Scientist: The target is a bacteriocin immunity protein, with this sequence: MVGMAEPNLESLIKDLYNHARHDLSEDLVAALLETAKKLPTTNEQLQAVRLSGLVNRELLLNPKHPAPELLNLARFIKREEAKYRGTATSALMYEELFKML

The starting minibinder is: GVERFVDRLAGMSEEERRRFFRRVARAFPTPQARGQVALIMVESLERYDPAAGERMLERFGDVETGEQFAEALLEWNRVMRRAIERARRAAS

Structure prediction before any mutation:
């Protein structure tokens, strides 16, 4: 029961691109490549959340047999969205920023 | 909350707001910290204007440097102020 290796956004993007890119819309393929370029210098969670709209759209285009790699990415995005919203306290952040004025 | 913060910034000059957001960018110097701030700010904006929230999510997603973060924060402040003003007028 020692923890399993958790996927990261880079590996999920690579898997999707390498195994299923021919089944994806051009908009999603472009977004995957752009995200991969930006990951070294940007926030992984923000990049994942940013992909949510295109991934959801792609799932709607093929609801019966989506690529497993697309489902893996979608689950990661959903988990990151839930984790951030569950840990974010907007009132505390704005109070901190207010004190900096 | 967010309205009190935005109201206070509205009383400042543009140069004072720019200096403030540069301080914020220095206080949150890592991609992780910036992403956390950005996601909370986008969520706040989405409550007032979902389309503006989506545009700001894209804008924050392009940030790689502290100066870019400060500029994105300035844009968020302008957009958020307009969204709050629209909501206040609709409520009156």
């Amino acid at each position: 029961m020692v923890g399993m290796a958790e996927p990261n956004l880079e590996s999920l993007i690579k898997d999707l691109y390498n195994h299923a890119r021919h089944d994806l819309s051009e908009d999603l393929v472009a977004a995957l490549l752009e995200t991969a370029k930006k990951l070294p210098t940007t926030n992984e969670q923000l990049q994942a959340v940013r992909l949510s709209g295109l991934v959801n759209r792609e799932l709607l285009l093929n609801p019966k047999h989506p690529a497993p790699e697309l489902l893996n990415l979608a689950r990661f995005i959903k988990r990151e969205e839930a984790k951030y919203r569950g840990t974010a306290t907007s009132a505390l952040m704005y109070e901190e920023l207010f004190k900096m004025l | 909350g967010v309205e009190r913060f935005v109201d206070r910034l509205a009383g400042m000059s543009e140069e004072e707001r720019r200096r403030f957001f540069r301080r914020v960018a220095r206080a949150f110097p890592t991609p992780q910290a910036r992403g956390q701030v950005a996601l909370i700010m986008v969520e706040s904006l989405e409550r007032y204007d979902p389309a503006a929230g989506e545009r700001m999510l894209e804008r924050f997603g392009d940030v790689e440097t502290g100066e870019q973060f400060a500029e994105a924060l300035l844009e968020w402040n302008r957009v958020m102020r307009r969204a709050i003003e629209r909501a206040r007028r609709a409520a009156s």

Colleague: Every structure and binding effect we discuss is predicted by computer, not measured in a laboratory.

Scientist: What happens when the binder takes Arg4Glu, Gln36Pro and Gly61Ala?

Colleague: It outperforms the start in silico, so all three changes carry forward. Ala61, in helix 4, keeps glycine's backbone hydrogen bond to target Gln47 and trades the one to Arg50 for packing against Leu46 and Arg50. Its methyl group may fill a small gap. Glu4 and Pro36 retain their predecessors' contacts.

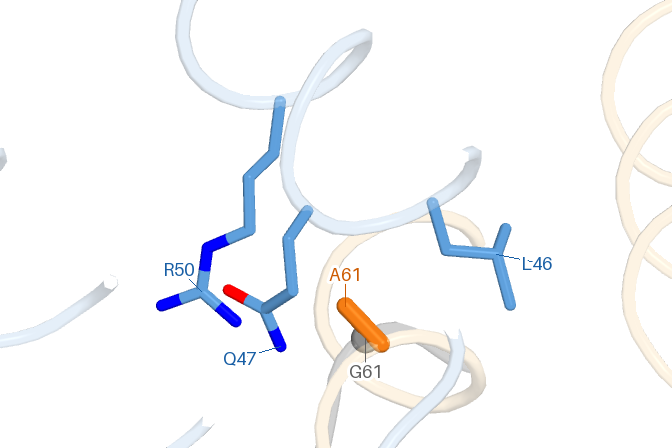
Gly61Ala near target Leu46, Gln47 and Arg50, with the old side chain gray, the new one orange and target residues blue. In every panel, a dashed line is a polar contact in that particular model; the text goes by what most predictions agree on, which may be fewer bonds.

Scientist: Building on that, what about Pro36Glu, Met41Phe and Val79Ile?

Colleague: The modelled interaction gets weaker. In helix 3, Glu36 loses target Tyr84. Phe41 reaches beyond target Tyr94 to Met93 and Leu97, but the binder's Trp76 loses Tyr94, perhaps displaced by the ring. Position 79 makes no lasting contact.

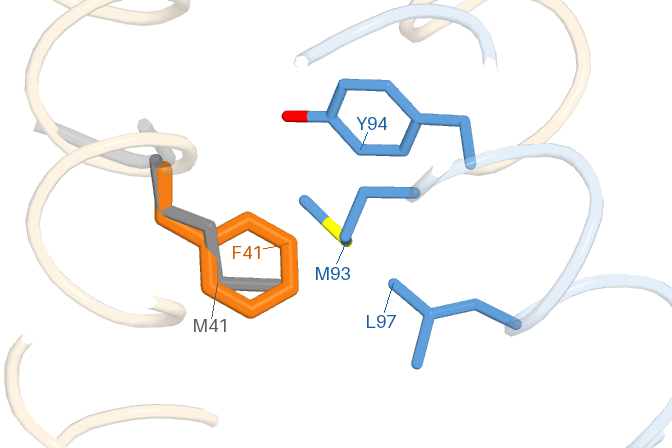
Met41Phe with target Met93, Tyr94 and Leu97.

Scientist: And Gln32Glu, Ile40Ala and Glu54Arg?

Colleague: These are predicted to improve binding, giving a new best design so far. Ala40, in helix 3, gives up target Tyr84 and Thr89 but keeps Ser90 and Met93, possibly letting the helix settle closer. Arg54 adds a hydrogen bond to target Arg50's backbone, while position 32 still only grazes Asn43.

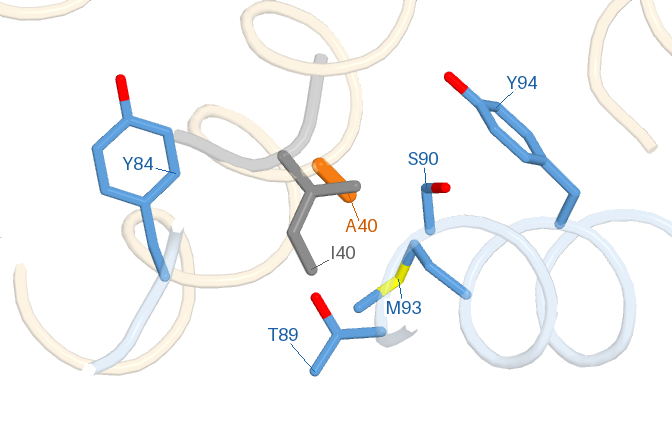
Ile40Ala with target Tyr84, Thr89, Ser90, Met93 and Tyr94.

Scientist: How do Phe28Asn, Val37Ile and Glu58Ile fare?

Colleague: Predicted binding is about the same, so they aren't kept. Ile58 still lies against target Arg50 without glutamate's salt bridge, suggesting that charge pair is dispensable. Ile37 keeps target Met93, and loop position 28 has only faint contacts to lose.

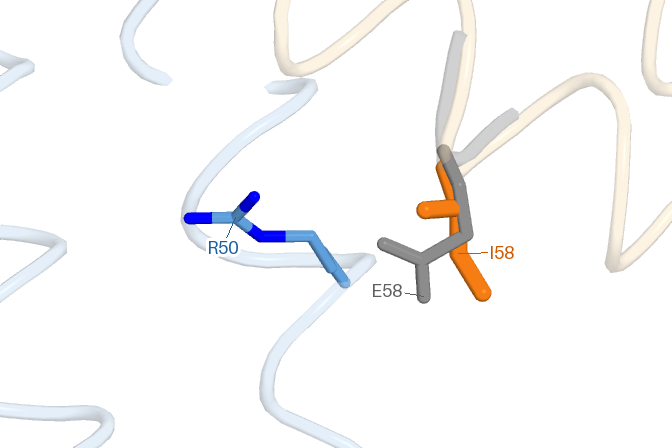
Glu58Ile beside target Arg50.

Scientist: What about Leu39Val, Ala40Gln and Trp76Val?

Colleague: That design underperforms the best design so far in silico. The shorter Val39, in helix 3, keeps target Leu46 and Tyr84 but misses Gln45, and Val76, in helix 5, cannot reach Tyr94. Gln40 adds target Thr89, apparently without making up the loss.

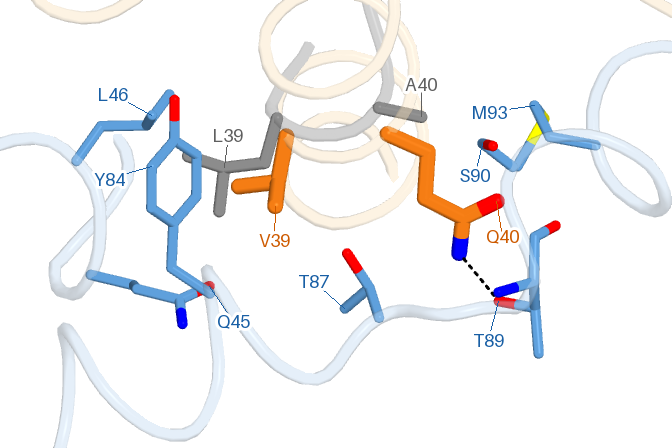
Ala40Gln and Leu39Val with target Gln45, Leu46, Tyr84, Thr89, Ser90 and Met93.

Scientist: Suppose we make Phe5Pro, Arg8Gly and Val42Thr.

Colleague: They are expected to hurt badly. Helix 1 loses Phe5's packing against target Tyr94, Leu97 and Phe98, and Arg8's against Phe98 and Leu101. The binder shifts position, and proline and glycine may also destabilize the helix. Thr42 loses only a faint touch on target Tyr84.

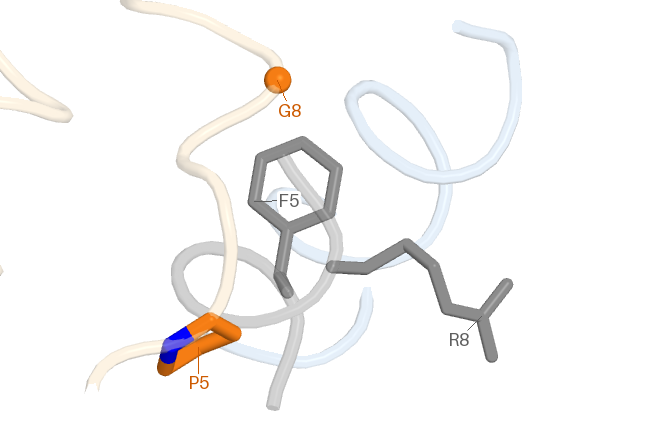
Phe5Pro and Arg8Gly, with the old binder laid onto the new pose and no target residue near enough to draw.

Scientist: What do Pro31Met, Phe60Ser and Ala61Tyr do?

Colleague: The modelled interaction gets much weaker. Met31 keeps target Thr42 but loses Thr41 and the backbone hydrogen bond to Asn43. Ser60 leaves target Leu46, and Tyr61 merely brushes it, losing Gln47 and Arg50. The ring is probably too large for alanine's spot.

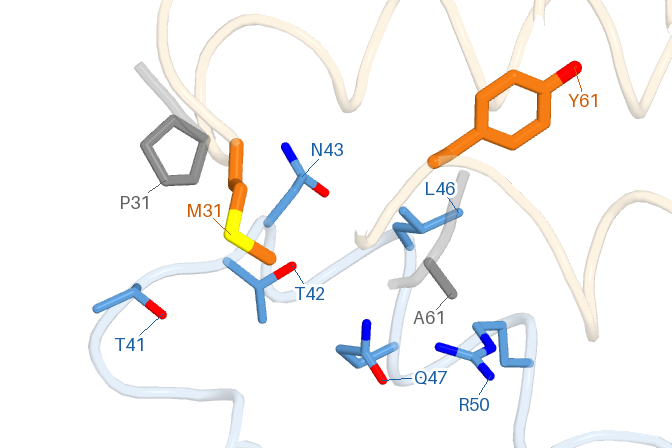
Pro31Met and Ala61Tyr with target Thr41, Thr42, Asn43, Leu46, Gln47 and Arg50.

Scientist: And Val2Leu, Leu39Arg and Ala61Arg?

Colleague: This design is predicted to bind far more weakly. No reliable pose emerges, so its contacts are unknown. Leu39 and Ala61 both sit against target Leu46 beforehand, and long, charged arginines plausibly suit that greasy spot poorly.

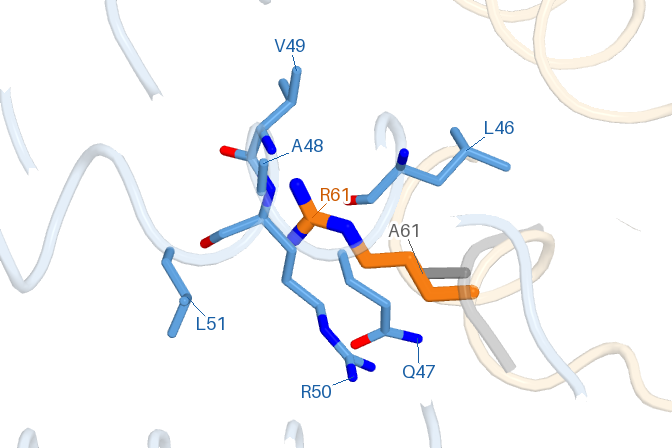
Ala61Arg laid onto the earlier design's pose, with target Leu46 through Leu51.

Scientist: How about Phe20Ala, Met41Ser and Phe60His?

Colleague: They make little difference in silico and aren't kept. Ala20, in helix 2, loses target Met100 and most of its contact with Leu101, but the binder's Phe5 and Phe28 pick those up, perhaps compensating. Ser41 gains a backbone hydrogen bond with target Tyr94, and His60 preserves packing on Leu46.

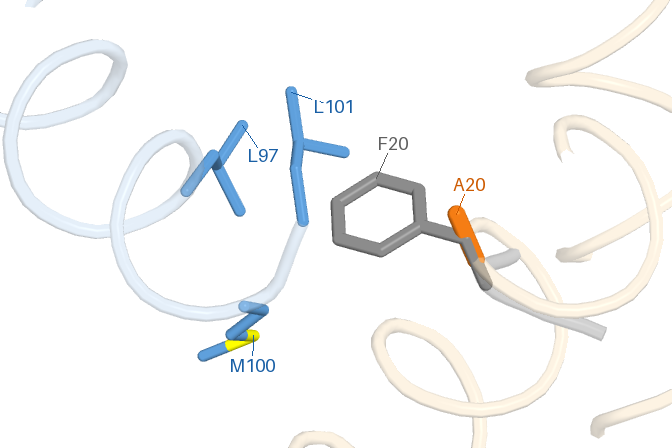
Phe20Ala with target Leu97, Met100 and Leu101.

Scientist: What comes of Glu32Met, Ala38Gln and Leu39Gln?

Colleague: They are predicted to impair binding severely. Gln39 holds target Tyr84 but loses Gln45 and Leu46, and the binder's Phe60 also loses Leu46. Positions 32 and 38 keep their contacts, so a polar amide replacing leucine is the likeliest cause.

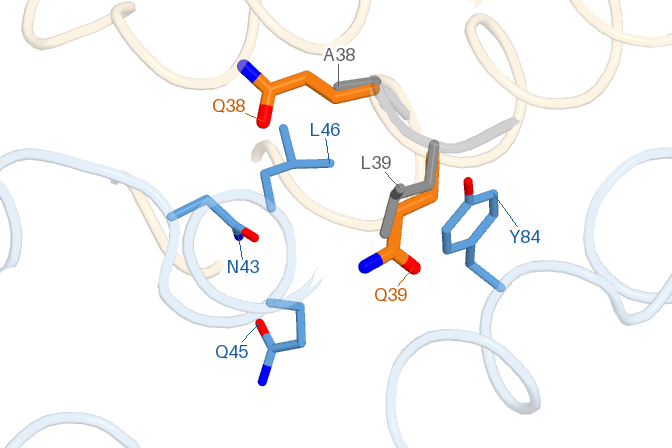
Leu39Gln and Ala38Gln with target Asn43, Gln45, Leu46 and Tyr84.

Scientist: Then Pro36Gln, Ala40Leu and Ser44Ala, all in helix 3?

Colleague: The design underperforms in silico by a wide margin. Ala44 lacks serine's hydroxyl and loses its hydrogen bond to target Tyr94, while the binder's Trp76 loses that ring too. Leu40 keeps target Ser90 and Met93 and gains a backbone hydrogen bond with Tyr94, but may crowd the site. Position 36 stays marginal.

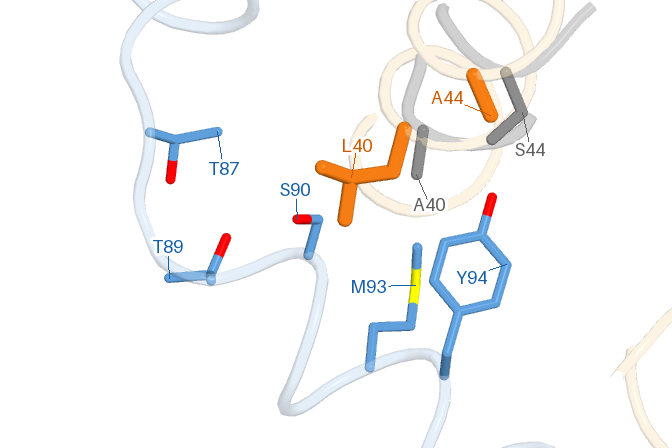
Ala40Leu and Ser44Ala with target Thr87, Thr89, Ser90, Met93 and Tyr94.

Scientist: What about Arg47Gln, Val63Ala and Val79Ile?

Colleague: These are expected to hurt, though the contacts don't clearly show why, since all three positions touch the target faintly at most. Elsewhere, the binder's Met12 loses target Leu101 and its Phe60 loses Leu46.

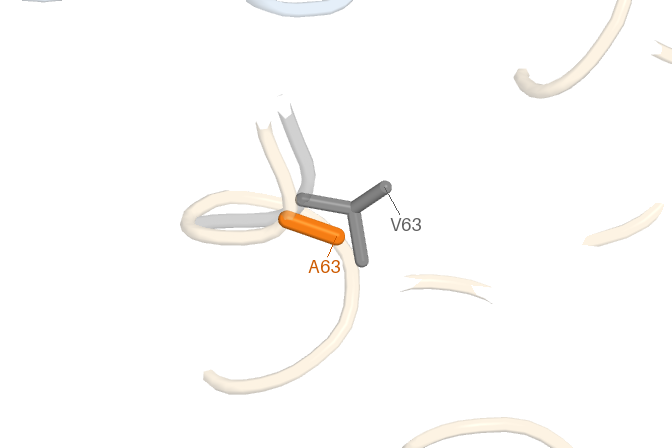
Val63Ala, with no target residue near enough to draw.

Scientist: And Met12Ser, Glu43Gln and Glu46Arg?

Colleague: The modelled interaction is essentially unchanged, so the best design so far stands. Loop residue Ser12 leaves target Leu101. In helix 3, Gln43 loses a hydrogen bond to target Ser90, and Arg46 loses the salt bridge to Arg85. None of those contacts appears essential.

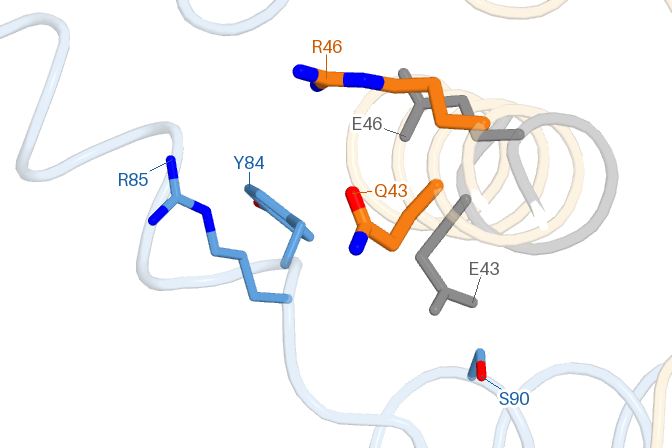
Glu43Gln and Glu46Arg with target Tyr84, Arg85 and Ser90.

Scientist: How do Glu4Tyr, Arg8Leu and Ala61Ser compare?

Colleague: The design is predicted to bind more weakly. Tyr4 and Leu8 both touch target Phe98, but Leu8 falls short of Leu101. Ser61 keeps target Gln47 and Arg50 yet loses Leu46, which may prefer a plain methyl to a polar hydroxyl.

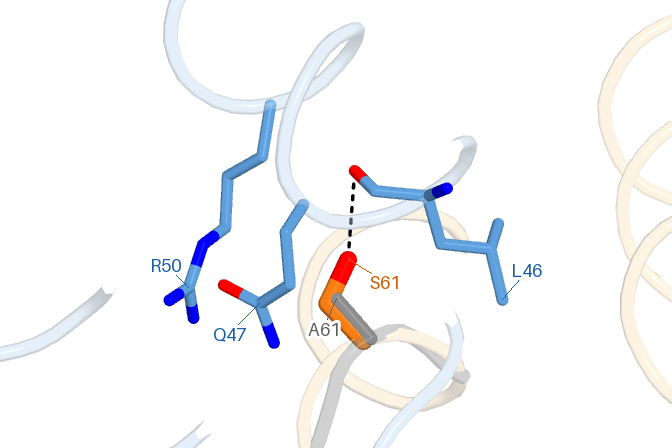
Ala61Ser with target Leu46, Gln47 and Arg50.

Scientist: What happens with Phe20Trp, Leu39Ile and Glu58Lys?

Colleague: They are predicted to impair binding. Trp20 trades target Met100 for Leu97 and Phe98, while the binder's Glu4, Arg8 and Met12 lose contacts, perhaps pushed aside. Lys58 replaces the salt bridge to target Arg50 with a like charge. Ile39 keeps leucine's partners.

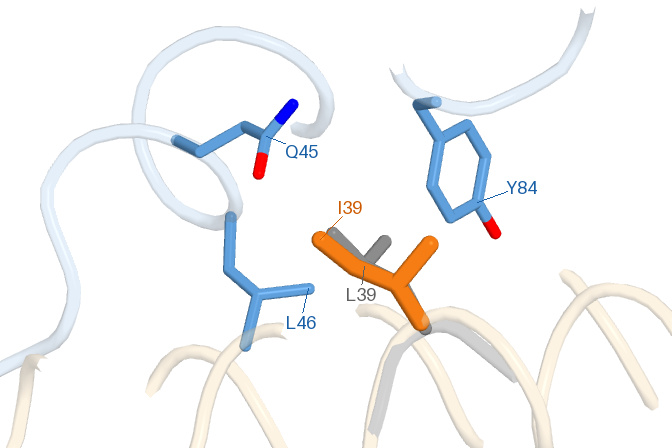
Leu39Ile with target Gln45, Leu46 and Tyr84.

Scientist: And Met12Leu, Met41Leu and Glu43Ala?

Colleague: The modelled interaction gets stronger, making this the best design so far. Leu41 rests against target Tyr94, which methionine only grazes. Ala43 gives up the hydrogen bond to target Ser90 but stays on Tyr84, possibly sparing the cost of burying a charge. Leu12 loosens on target Leu101 as the binder's Phe5 gains it. No single change can take the credit.

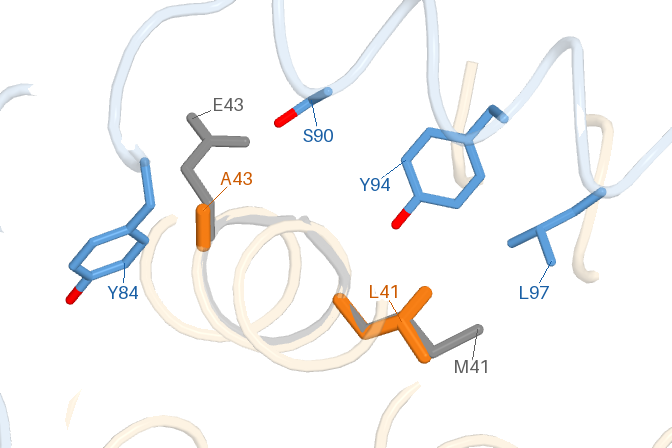
Glu43Ala and Met41Leu with target Tyr84, Ser90, Tyr94 and Leu97.

Scientist: From there, what about Val2Ile, Phe20Val and Ala40Gln?

Colleague: That combination underperforms in silico. Ile2 keeps target Tyr94, but Val20 loses Met100. Gln40 adds target Thr89, Ser90 and a hydrogen bond to Tyr84's backbone, while the binder's Glu46 loses its bond to Tyr84. Since alanine is tolerated at 20, bulk at 40 is the stronger suspect.

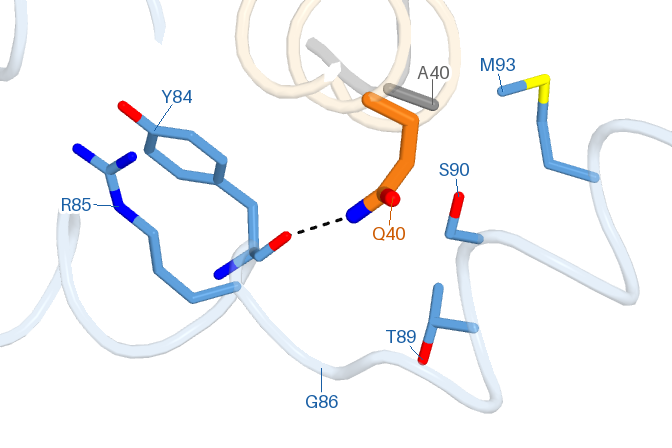
Ala40Gln with target Tyr84, Arg85, Gly86, Thr89, Ser90 and Met93.

Scientist: What do Phe5Met, Leu9Met and Arg23Tyr do?

Colleague: They are expected to hurt greatly. Flexible Met5 keeps target Leu97 and Phe98 but loses Tyr94 and Leu101, although Met9 takes up Leu101. Tyr23, in helix 2, touches target Met100 without arginine's hydrogen bond to its backbone. Either loss could matter.

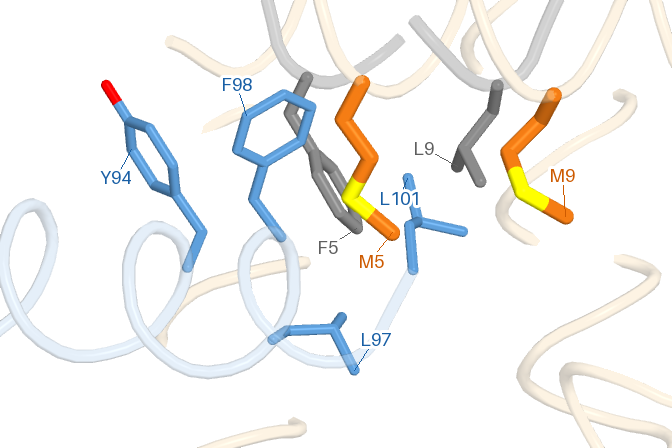
Phe5Met and Leu9Met with target Tyr94, Leu97, Phe98 and Leu101.

Scientist: And Val2Met, Phe5Leu and Pro36Ile?

Colleague: Predicted binding stays about level, so these aren't kept. Leu5 retains all of phenylalanine's partners, suggesting that hydrophobic coverage matters more than aromaticity. Met2 adds target Met93, which position 36 still only skims.

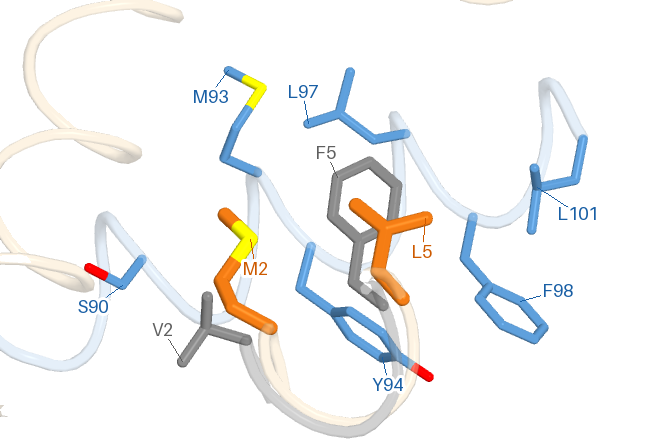
Phe5Leu and Val2Met with target Ser90, Met93, Tyr94, Leu97, Phe98 and Leu101.

Scientist: Which design is best overall?

Colleague: The one carrying Arg4Glu, Met12Leu, Gln32Glu, Gln36Pro, Ile40Ala, Met41Leu, Glu43Ala, Glu54Arg and Gly61Ala. It is predicted to bind far more tightly than the start, with a confidently modelled interface. Its sequence is: GVEEFVDRLAGLSEEERRRFFRRVARAFPTPEARGPVALALVASLERYDPAAGRRMLERFADVETGEQFAEALLEWNRVMRRAIERARRAAS

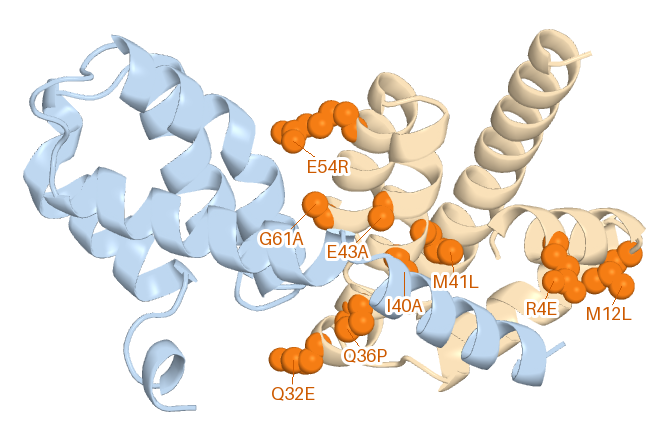
The final complex, with the target pale blue, the binder pale orange and side chains that differ from the start as orange spheres.

Scientist: So what does this target want from a binder?

Colleague: The predictions favor covering two hydrophobic patches. Target Tyr94, Leu97, Phe98 and Leu101 suit phenylalanine or leucine at binder position 5, supported by Arg8 and Leu41. Target Leu46 suits leucine at 39, a ring at 60 and alanine at 61. Alanine is also favored at binder positions 40 and 43, facing target Met93 and Tyr84 respectively.

The favored designs also keep hydrogen bonds from binder Ser44 to target Tyr94, Arg23 to Met100's backbone, and Pro31's backbone to Asn43. The salt bridges from binder Glu46 and Glu58 look less important.

The predictions argue against polar or charged residues at binder position 39, anything larger than alanine at 40 or 61, and helix breakers at 5 and 8. Because the changes come in groups, each of these preferences is an inference.